Mutating a minibinder against a bacterial Big-1 domain protein

The target is a Big-1 domain-containing protein from an Actinomycetes bacterium, and the sequence used here may be a single domain of it.

Target sequence: MLELLVALTLPFKAILHAPTHTPHVNTPWPISIRVTDRTGHPIRARLTMRLLLGGVPVGKVDNGRVYTFTGTWRERKGEEITFPAEGRGHRLTFEALVTARGRTVKLNYWVQPR

The binder is a 79-residue minibinder that starts as: MTEEEVRRELEELMGLPGVTEEQRRQARRLYRRARRVARRLRRGEPTEEISPDETEEEFWAAFIRFMRRFLERGEEPAD

Predicted complex (target, then binder):
């Protein structure tokens, strides 16, 4: 697969914003995800999220819930992502799977919970 | 922990009361994937998803903690 070519032809942009690479365990970690077409206009998207250890999927986020939204997705207050104590001191990958315009991208963000 | 210690502990976890056959299949799939990661660490071929300072033994210790969470508590891993 030509990953660079696919990225150049992707019909949308997706951006993850996260507060820290080193969240405390079991502490709210509020993120946002912005999805637009190539000209910056908000578009409809679907989102699921998971945790990886070395690329191995070791955890669901929000019980595997699929979110549908247009433009920007933010967590509801009191329902923010937390990282489990089992991950304390180890690098995990937070992975957002974003689908829009019939295509899916992975937005990866490393965390090392403390 | 060594790979051998992890394999033995995982077999014990898969044998716990209440663990389903579907959970055992998932655990075996995750273990096979984890072995590939461990081989990279042994060869000095780190992935982008692992700290450059992490050892194979540290990786296995974290992996089994997540497997205990999965099999003892029912906290399902993602596919």
């Amino acid at each position: 697969m030509l990953e660079l070519l696919v990225a150049l032809t992707l019909p949308f942009k997706a951006i993850l914003h996260a507060p820290t690479h080193t969240p405390h365990v079991n502490t709210p970690w509020p993120i946002s995800i912005r999805v637009t077409d190539r000209t910056g206009h908000p578009i409809r998207a679907r989102l699921t999220m998971r945790l990886l250890l070395g690329g191995v999927p070791v955890g669901k986020v929000d019980n595997g819930r699929v979110y549908t939204f247009t433009g920007t997705w933010r967590e509801r207050k009191g329902e923010e992502i937390t990282f489990p104590a089992e991950g304390r001191g180890h690098r995990l990958t937070f992975e957002a799977l974003v689908t829009a315009r019939g295509r899916t991208v992975k937005l990866n963000y490393w965390v090392q919970p403390r | 922990m060594t790979e051998e210690e992890v394999r033995r502990e995982l077999e014990e976890l898969m044998g716990l009361p209440g663990v389903t056959e579907e959970q055992r299949r998932q655990a075996r799939r995750l273990y096979r994937r984890a072995r590939r990661v461990a081989r990279r660490l042994r060869r000095g071929e780190p992935t982008e998803e692992i700290s450059p300072d992490e050892t194979e033994e540290e990786f296995w210790a974290a992996f089994i903690r997540f497997m205990r969470r999965f099999l003892e508590r029912g906290e399902e891993p993602a596919d």

The site is made largely of strands and loops. Target residues Leu53, Val56, Pro57, Val58 and Leu92 offer nonpolar surface, with a turn at Gly54 and Gly55. The target also presents a stretch carrying Pro84, Glu86, Gly87, His90 and Arg91, and the basic strand residues Arg50 and Lys60.

In the starting binder, Leu30 and Arg33 of helix 2 lie against target Val56 and Pro57, helix 3 reaches from target Leu53 to Glu86, and the tail runs past target Arg50 and Lys60. Each variant is made from the best design so far, the incumbent, and compared with it. All structures and outcomes here are computed predictions, not measurements.

The first variant changes arginine 33 to lysine, isoleucine 50 to valine, arginine 69 to glutamine and arginine 73 to phenylalanine. Together these are expected to hurt. Binder Arg69 and Arg73 form salt bridges with target Glu86, whereas Gln69 offers a neutral hydrogen bond and Phe73 finds no lasting contact. Lys33 also loses target Pro57, and Val50 only grazes target Gly54. Lost charge pairing is a plausible cause, but no single mutation can be blamed.

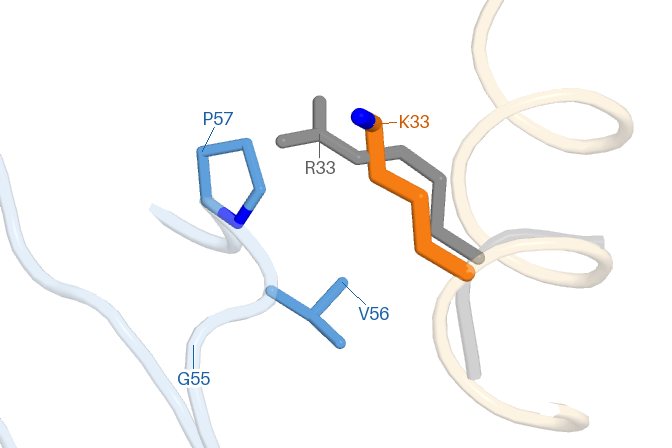
Arginine 33 to lysine is shown near target Gly55, Val56 and Pro57, with the old side chain gray, the new one orange and the target blue. Dashes in these pictures mark polar contacts in a single prediction; the description keeps to bonds found in a majority of the models.

Mutating phenylalanine 66 to tyrosine is expected to hurt badly. From helix 3, Phe66 nestles among target Val58, Pro84, Glu86, Gly87 and Leu92. Tyr66 gives up Pro84 and Glu86, and the binder's tail loses contacts with target Arg50 and Lys60. Tyrosine adds only a hydroxyl, which suggests that this largely nonpolar spot has little room for an extra polar group. The starting design remains the incumbent.

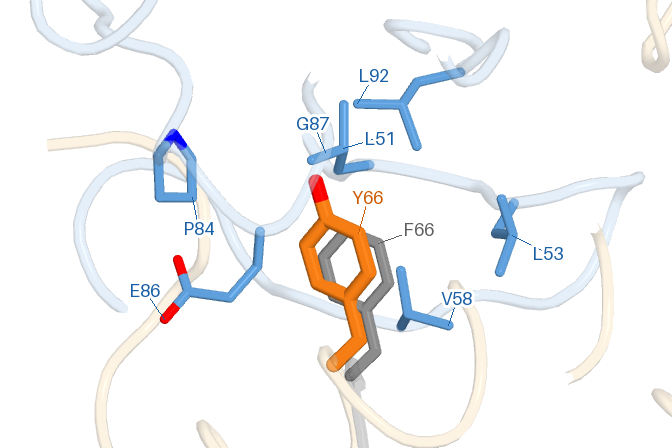
Phenylalanine 66 to tyrosine is shown among target residues including Val58, Pro84, Glu86 and Leu92.

Alanine 78 to glycine, in the tail, is expected to help. Ala78 rests against target Arg50 and Lys60, while Gly78 makes a backbone hydrogen bond to Arg50, replacing the one from binder Asp79. Binder Glu76 and Pro77 gain backbone-to-backbone hydrogen bonds with target Lys60 and Val58, respectively. Glycine's small size and flexibility probably let the tail settle along the target strand. This variant becomes the incumbent.

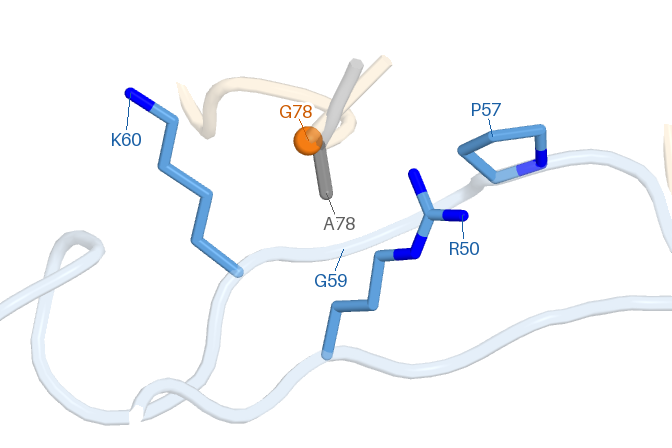
Alanine 78 to glycine is shown beside target Arg50, Pro57, Gly59 and Lys60.

The next variant combines arginine 33 to serine, phenylalanine 63 to alanine, arginine 73 to isoleucine and glutamate 76 to serine, and is expected to hurt a great deal. Ser33 keeps target Val56 but loses Pro57 and the arginine's hydrogen bond to the Gly55 backbone. Ile73 cannot form the salt bridge with target Glu86, and Ser76 loses the backbone pairing with target Lys60. Binder position 63 makes little contact either way. The cost may be spread across the interface.

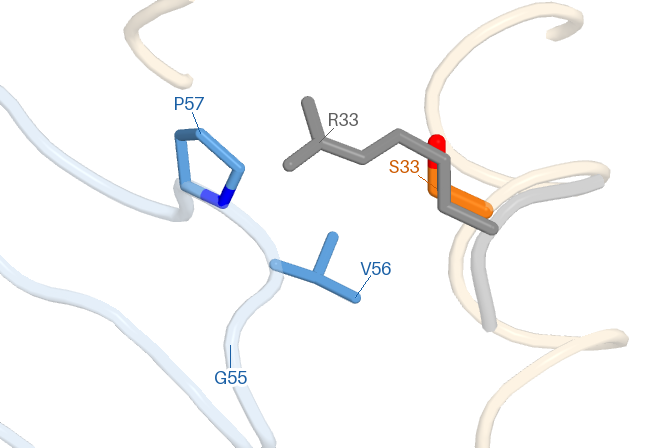
Arginine 33 to serine is shown with target Gly55, Val56 and Pro57.

Pairing isoleucine 50 to valine with arginine 65 to tyrosine is expected to hurt. In helix 3, Arg65 hydrogen-bonds to target His90 and the Glu86 backbone, while Tyr65 merely leans on Glu86. Val50 again loosens the loop's contact with target Gly54. Meanwhile binder Phe66 comes away from target Pro84, Glu86 and Gly87, so the bulky new ring may be unseating its neighbour.

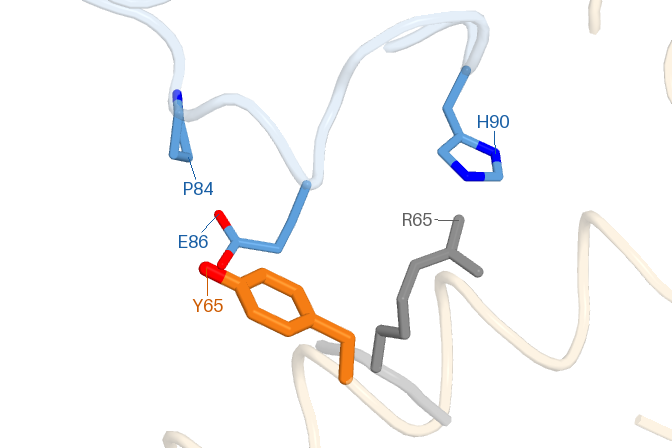
Arginine 65 to tyrosine is shown near target Pro84, Glu86 and His90.

Threonine 47 to asparagine, isoleucine 50 to valine, serine 51 to alanine and arginine 65 to alanine come next, and as a set they are expected to help. In the loop before helix 3, Asn47 and Val50 brush target Gly54, Ala51 keeps the contact with target Arg91, and Glu49 gains a hydrogen bond to the backbone of target Gly55. Ala65 still touches target Glu86 and, like tyrosine, gives up the arginine's hydrogen bonds, but binder Phe66 stays seated. Those bonds therefore seem dispensable, although the gain cannot be assigned to any one mutation. All four pass into the incumbent.

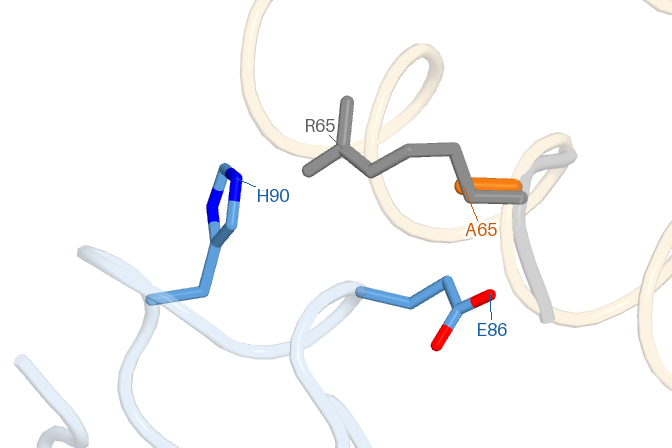
Arginine 65 to alanine is shown with target Glu86 and His90.

In helix 3, glutamate 58 to serine and tryptophan 60 to leucine are jointly expected to help. Binder residue 58 only skims target His90 before and after, and residue 60 has no persistent target contact in either form. Binder Phe59 gains contact with target Gly54 as binder Val37 loses it, and the new hydrogen bond from binder Glu49 disappears. These shifts do not clearly explain the gain. Both mutations are carried forward.

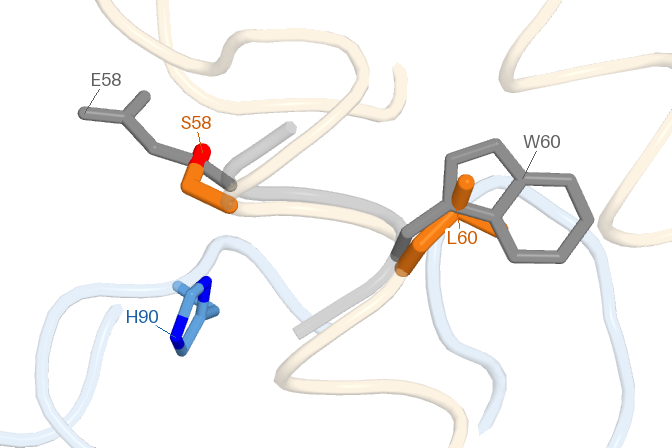
Glutamate 58 to serine and tryptophan 60 to leucine are shown with target His90.

Changing alanine 62 to methionine and arginine 69 to alanine is expected to hurt. Ala62, in helix 3, fits against target Leu53 and His90, and the longer methionine also reaches Glu86 and Gly87. Ala69 loses the arginine's salt bridge to target Glu86 and its contact with Pro84, and binder Phe66 slips off those same residues. Crowding, lost charge or both could be responsible.

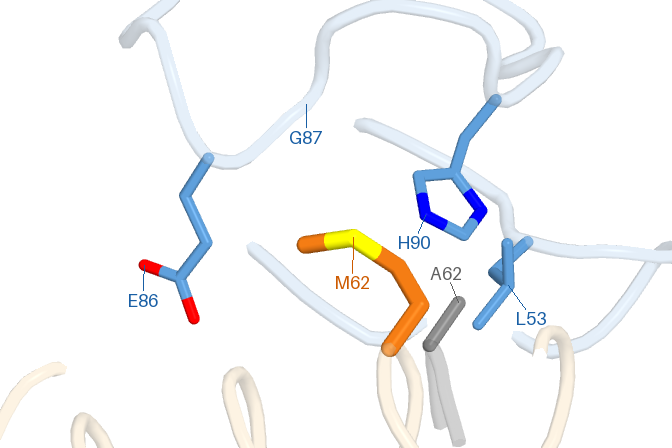
Alanine 62 to methionine is shown among target Leu53, Glu86, Gly87 and His90.

A variant with valine 37 to leucine, alanine 62 to valine, phenylalanine 63 to tyrosine and proline 77 to aspartate is expected to hurt severely. In the tail, Pro77 lies on target Val58 and pairs with the backbone of Val58 and Gly59, whereas Asp77 manages only a glancing contact with target Lys60. Leu37 meets target Gly54, Val62 keeps alanine's partners, and Tyr63 stays marginal. The loosened tail is a likely contributor, though binder Phe66 also loses target Glu86.

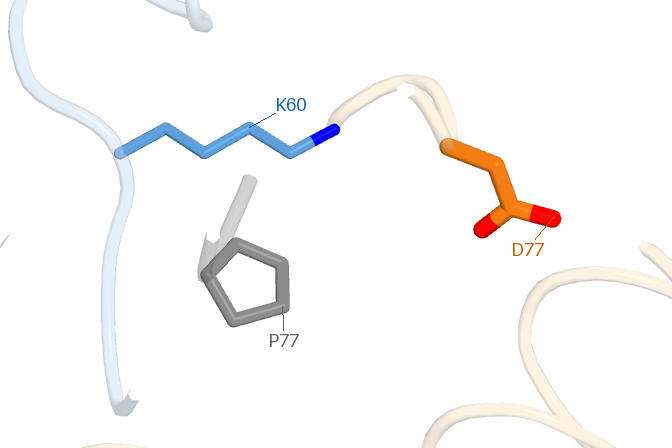
Proline 77 to aspartate is shown near target Lys60, with the old binder laid onto the new pose.

Alanine 62 to leucine with alanine 65 to glutamate is expected to hurt. Leu62 extends to target Glu86, and Glu65 puts a negative charge close to that same acidic residue. Binder Phe66 loses target Pro84, Glu86 and Gly87. Added bulk and charge repulsion are both reasonable explanations, and this variant cannot separate them.

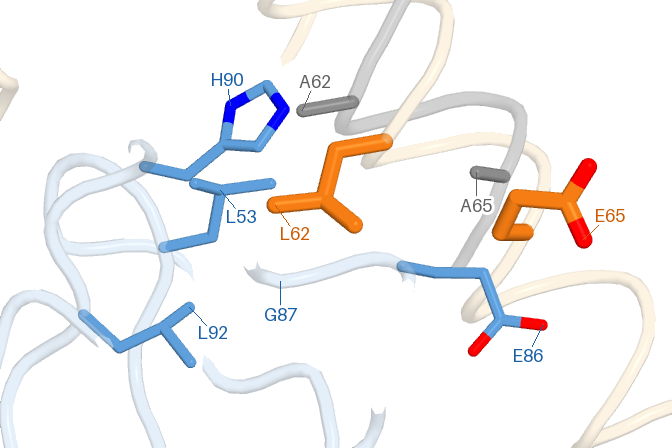
Alanine 62 to leucine and alanine 65 to glutamate are shown with target Leu53, Glu86, Gly87, His90 and Leu92.

Another variant takes arginine 33 to threonine, alanine 34 to histidine, glutamate 49 to aspartate and glutamate 54 to glutamine. It is expected to hurt greatly. Thr33 keeps target Val56 but loses Pro57 and the hydrogen bond to Gly55. His34 presses against target Leu53, Val56 and Val58, where alanine hardly reached the surface. Asp49 stays at the target's glycine turn, and Gln54 preserves a hydrogen bond to target His90. Binder Phe66 and Arg73 both lose target Glu86, so the changes in helix 2 may shift how the whole binder sits.

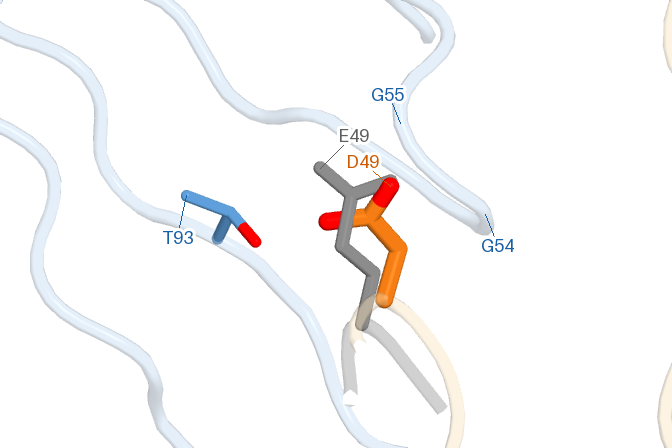
Glutamate 49 to aspartate is shown near target Gly54, Gly55 and Thr93.

On its own, glutamate 54 to proline is expected to hurt badly. Binder Glu54 sits in the loop before helix 3 and hydrogen-bonds to target His90. Proline lacks that polar side chain and restricts the backbone, which may distort the loop. The variant cannot be placed reliably on the target, so its contacts are unknown.

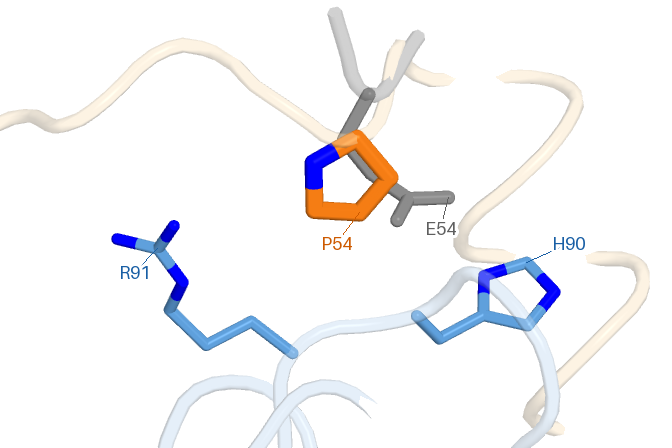
Glutamate 54 to proline is shown near target His90 and Arg91, with the variant laid onto the earlier design's pose.

Phenylalanine 66 to methionine is expected to hurt. Of the ring's target partners, Met66 retains only Val58. Binder Arg73 also loses its salt bridge, and binder Glu76 its backbone pairing. Being nonpolar is apparently not enough here, perhaps because a slender, flexible chain cannot cover the surface that a flat ring does.

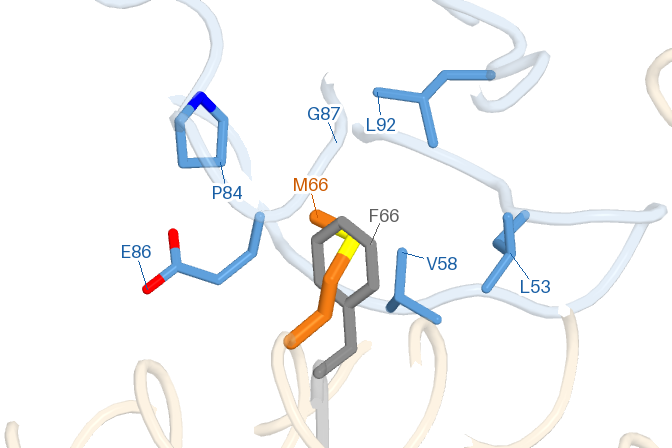
Phenylalanine 66 to methionine is shown among target Leu53, Val58, Pro84, Glu86, Gly87 and Leu92.

Mutating glutamate 54 to leucine is expected to hurt sharply. The hydrogen bond to target His90 goes, and the leucine finds no stable partner. Farther away, binder Gly78 and Asp79 let go of target Arg50 and Pro57. Since leucine lacks proline's backbone constraint, this points to a role for the glutamate side chain itself.

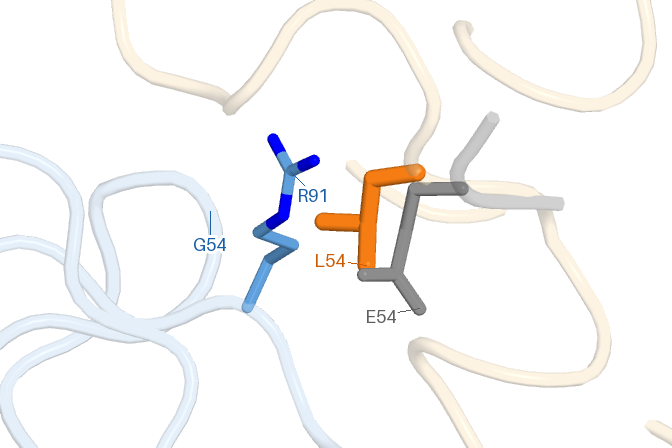
Glutamate 54 to leucine is shown with target Gly54 and Arg91, with the old binder laid onto the new pose.

Together, glutamate 54 to tryptophan and alanine 62 to leucine are expected to hurt a great deal. Trp54 lies against target Leu53 and His90 without the hydrogen bond, and Leu62 touches the same partners as alanine. Binder Phe66 and Arg69 no longer rest against target Glu86. New nonpolar contact seems a poor substitute for the glutamate, though the larger residue at 62 may share the blame.

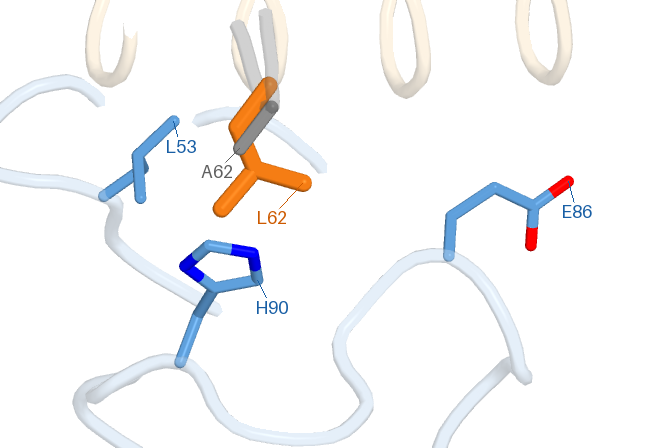
Alanine 62 to leucine is shown with target Leu53, Glu86 and His90.

Tyrosine 31 to leucine, arginine 42 to glutamate, valine 50 to isoleucine and glycine 78 to alanine are expected to hurt in combination. Binder positions 31 and 42, in helix 2, make no sustained target contact, and Ile50 regains target Gly54. Ala78 touches target Arg50, Pro57 and Gly59 but loses glycine's hydrogen bond, and the tail's backbone bonds to target Val58 and Lys60 vanish. This fits the earlier result for glycine alone, although binder Arg73 also loses its salt bridge.

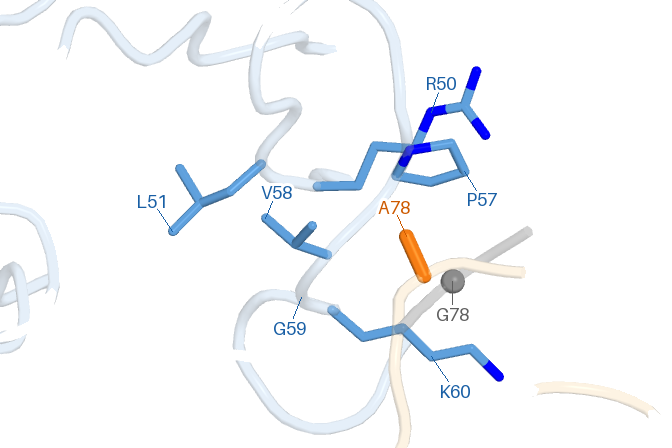
Glycine 78 to alanine is shown beside target residues including Arg50, Pro57, Val58, Gly59 and Lys60.

The best design overall is the incumbent carrying Asn47, Val50, Ala51, Ser58, Leu60, Ala65 and Gly78. It is predicted to be far better than the starting design, and its interface is modelled with confidence.

Final sequence: MTEEEVRRELEELMGLPGVTEEQRRQARRLYRRARRVARRLRRGEPNEEVAPDETEESFLAAFIAFMRRFLERGEEPGD

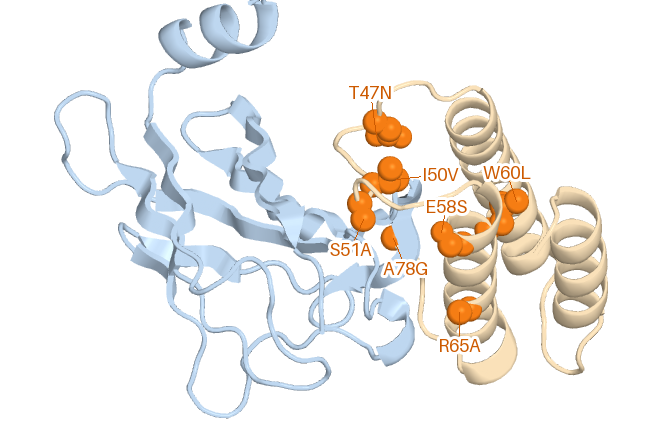
The whole final complex is shown with the target pale blue, the binder pale orange and the side chains that differ from the start as orange spheres.

Against this target, the predictions favor phenylalanine at binder position 66, seated among target Val58, Pro84, Glu86, Gly87 and Leu92, over either tyrosine or methionine. They favor small neighbours, with alanine at 62 and 65. Every variant that enlarges 62 disturbs Phe66 and fares worse, though each carries other mutations too. Arginines at binder 69 and 73 complement target Glu86, and an acidic residue beside that glutamate looks best avoided.

Binder position 54 is predicted to need glutamate, facing target His90, over proline or a nonpolar side chain. In helix 2, Leu30 and Arg33 cover target Val56 and Pro57, though the case for keeping Arg33 rests on combined mutations and Leu30 is untested. In the tail, the predictions favor Glu76 and Pro77 pairing with the target strand through their backbones, followed by glycine at 78, where even alanine's methyl group appears to get in the way.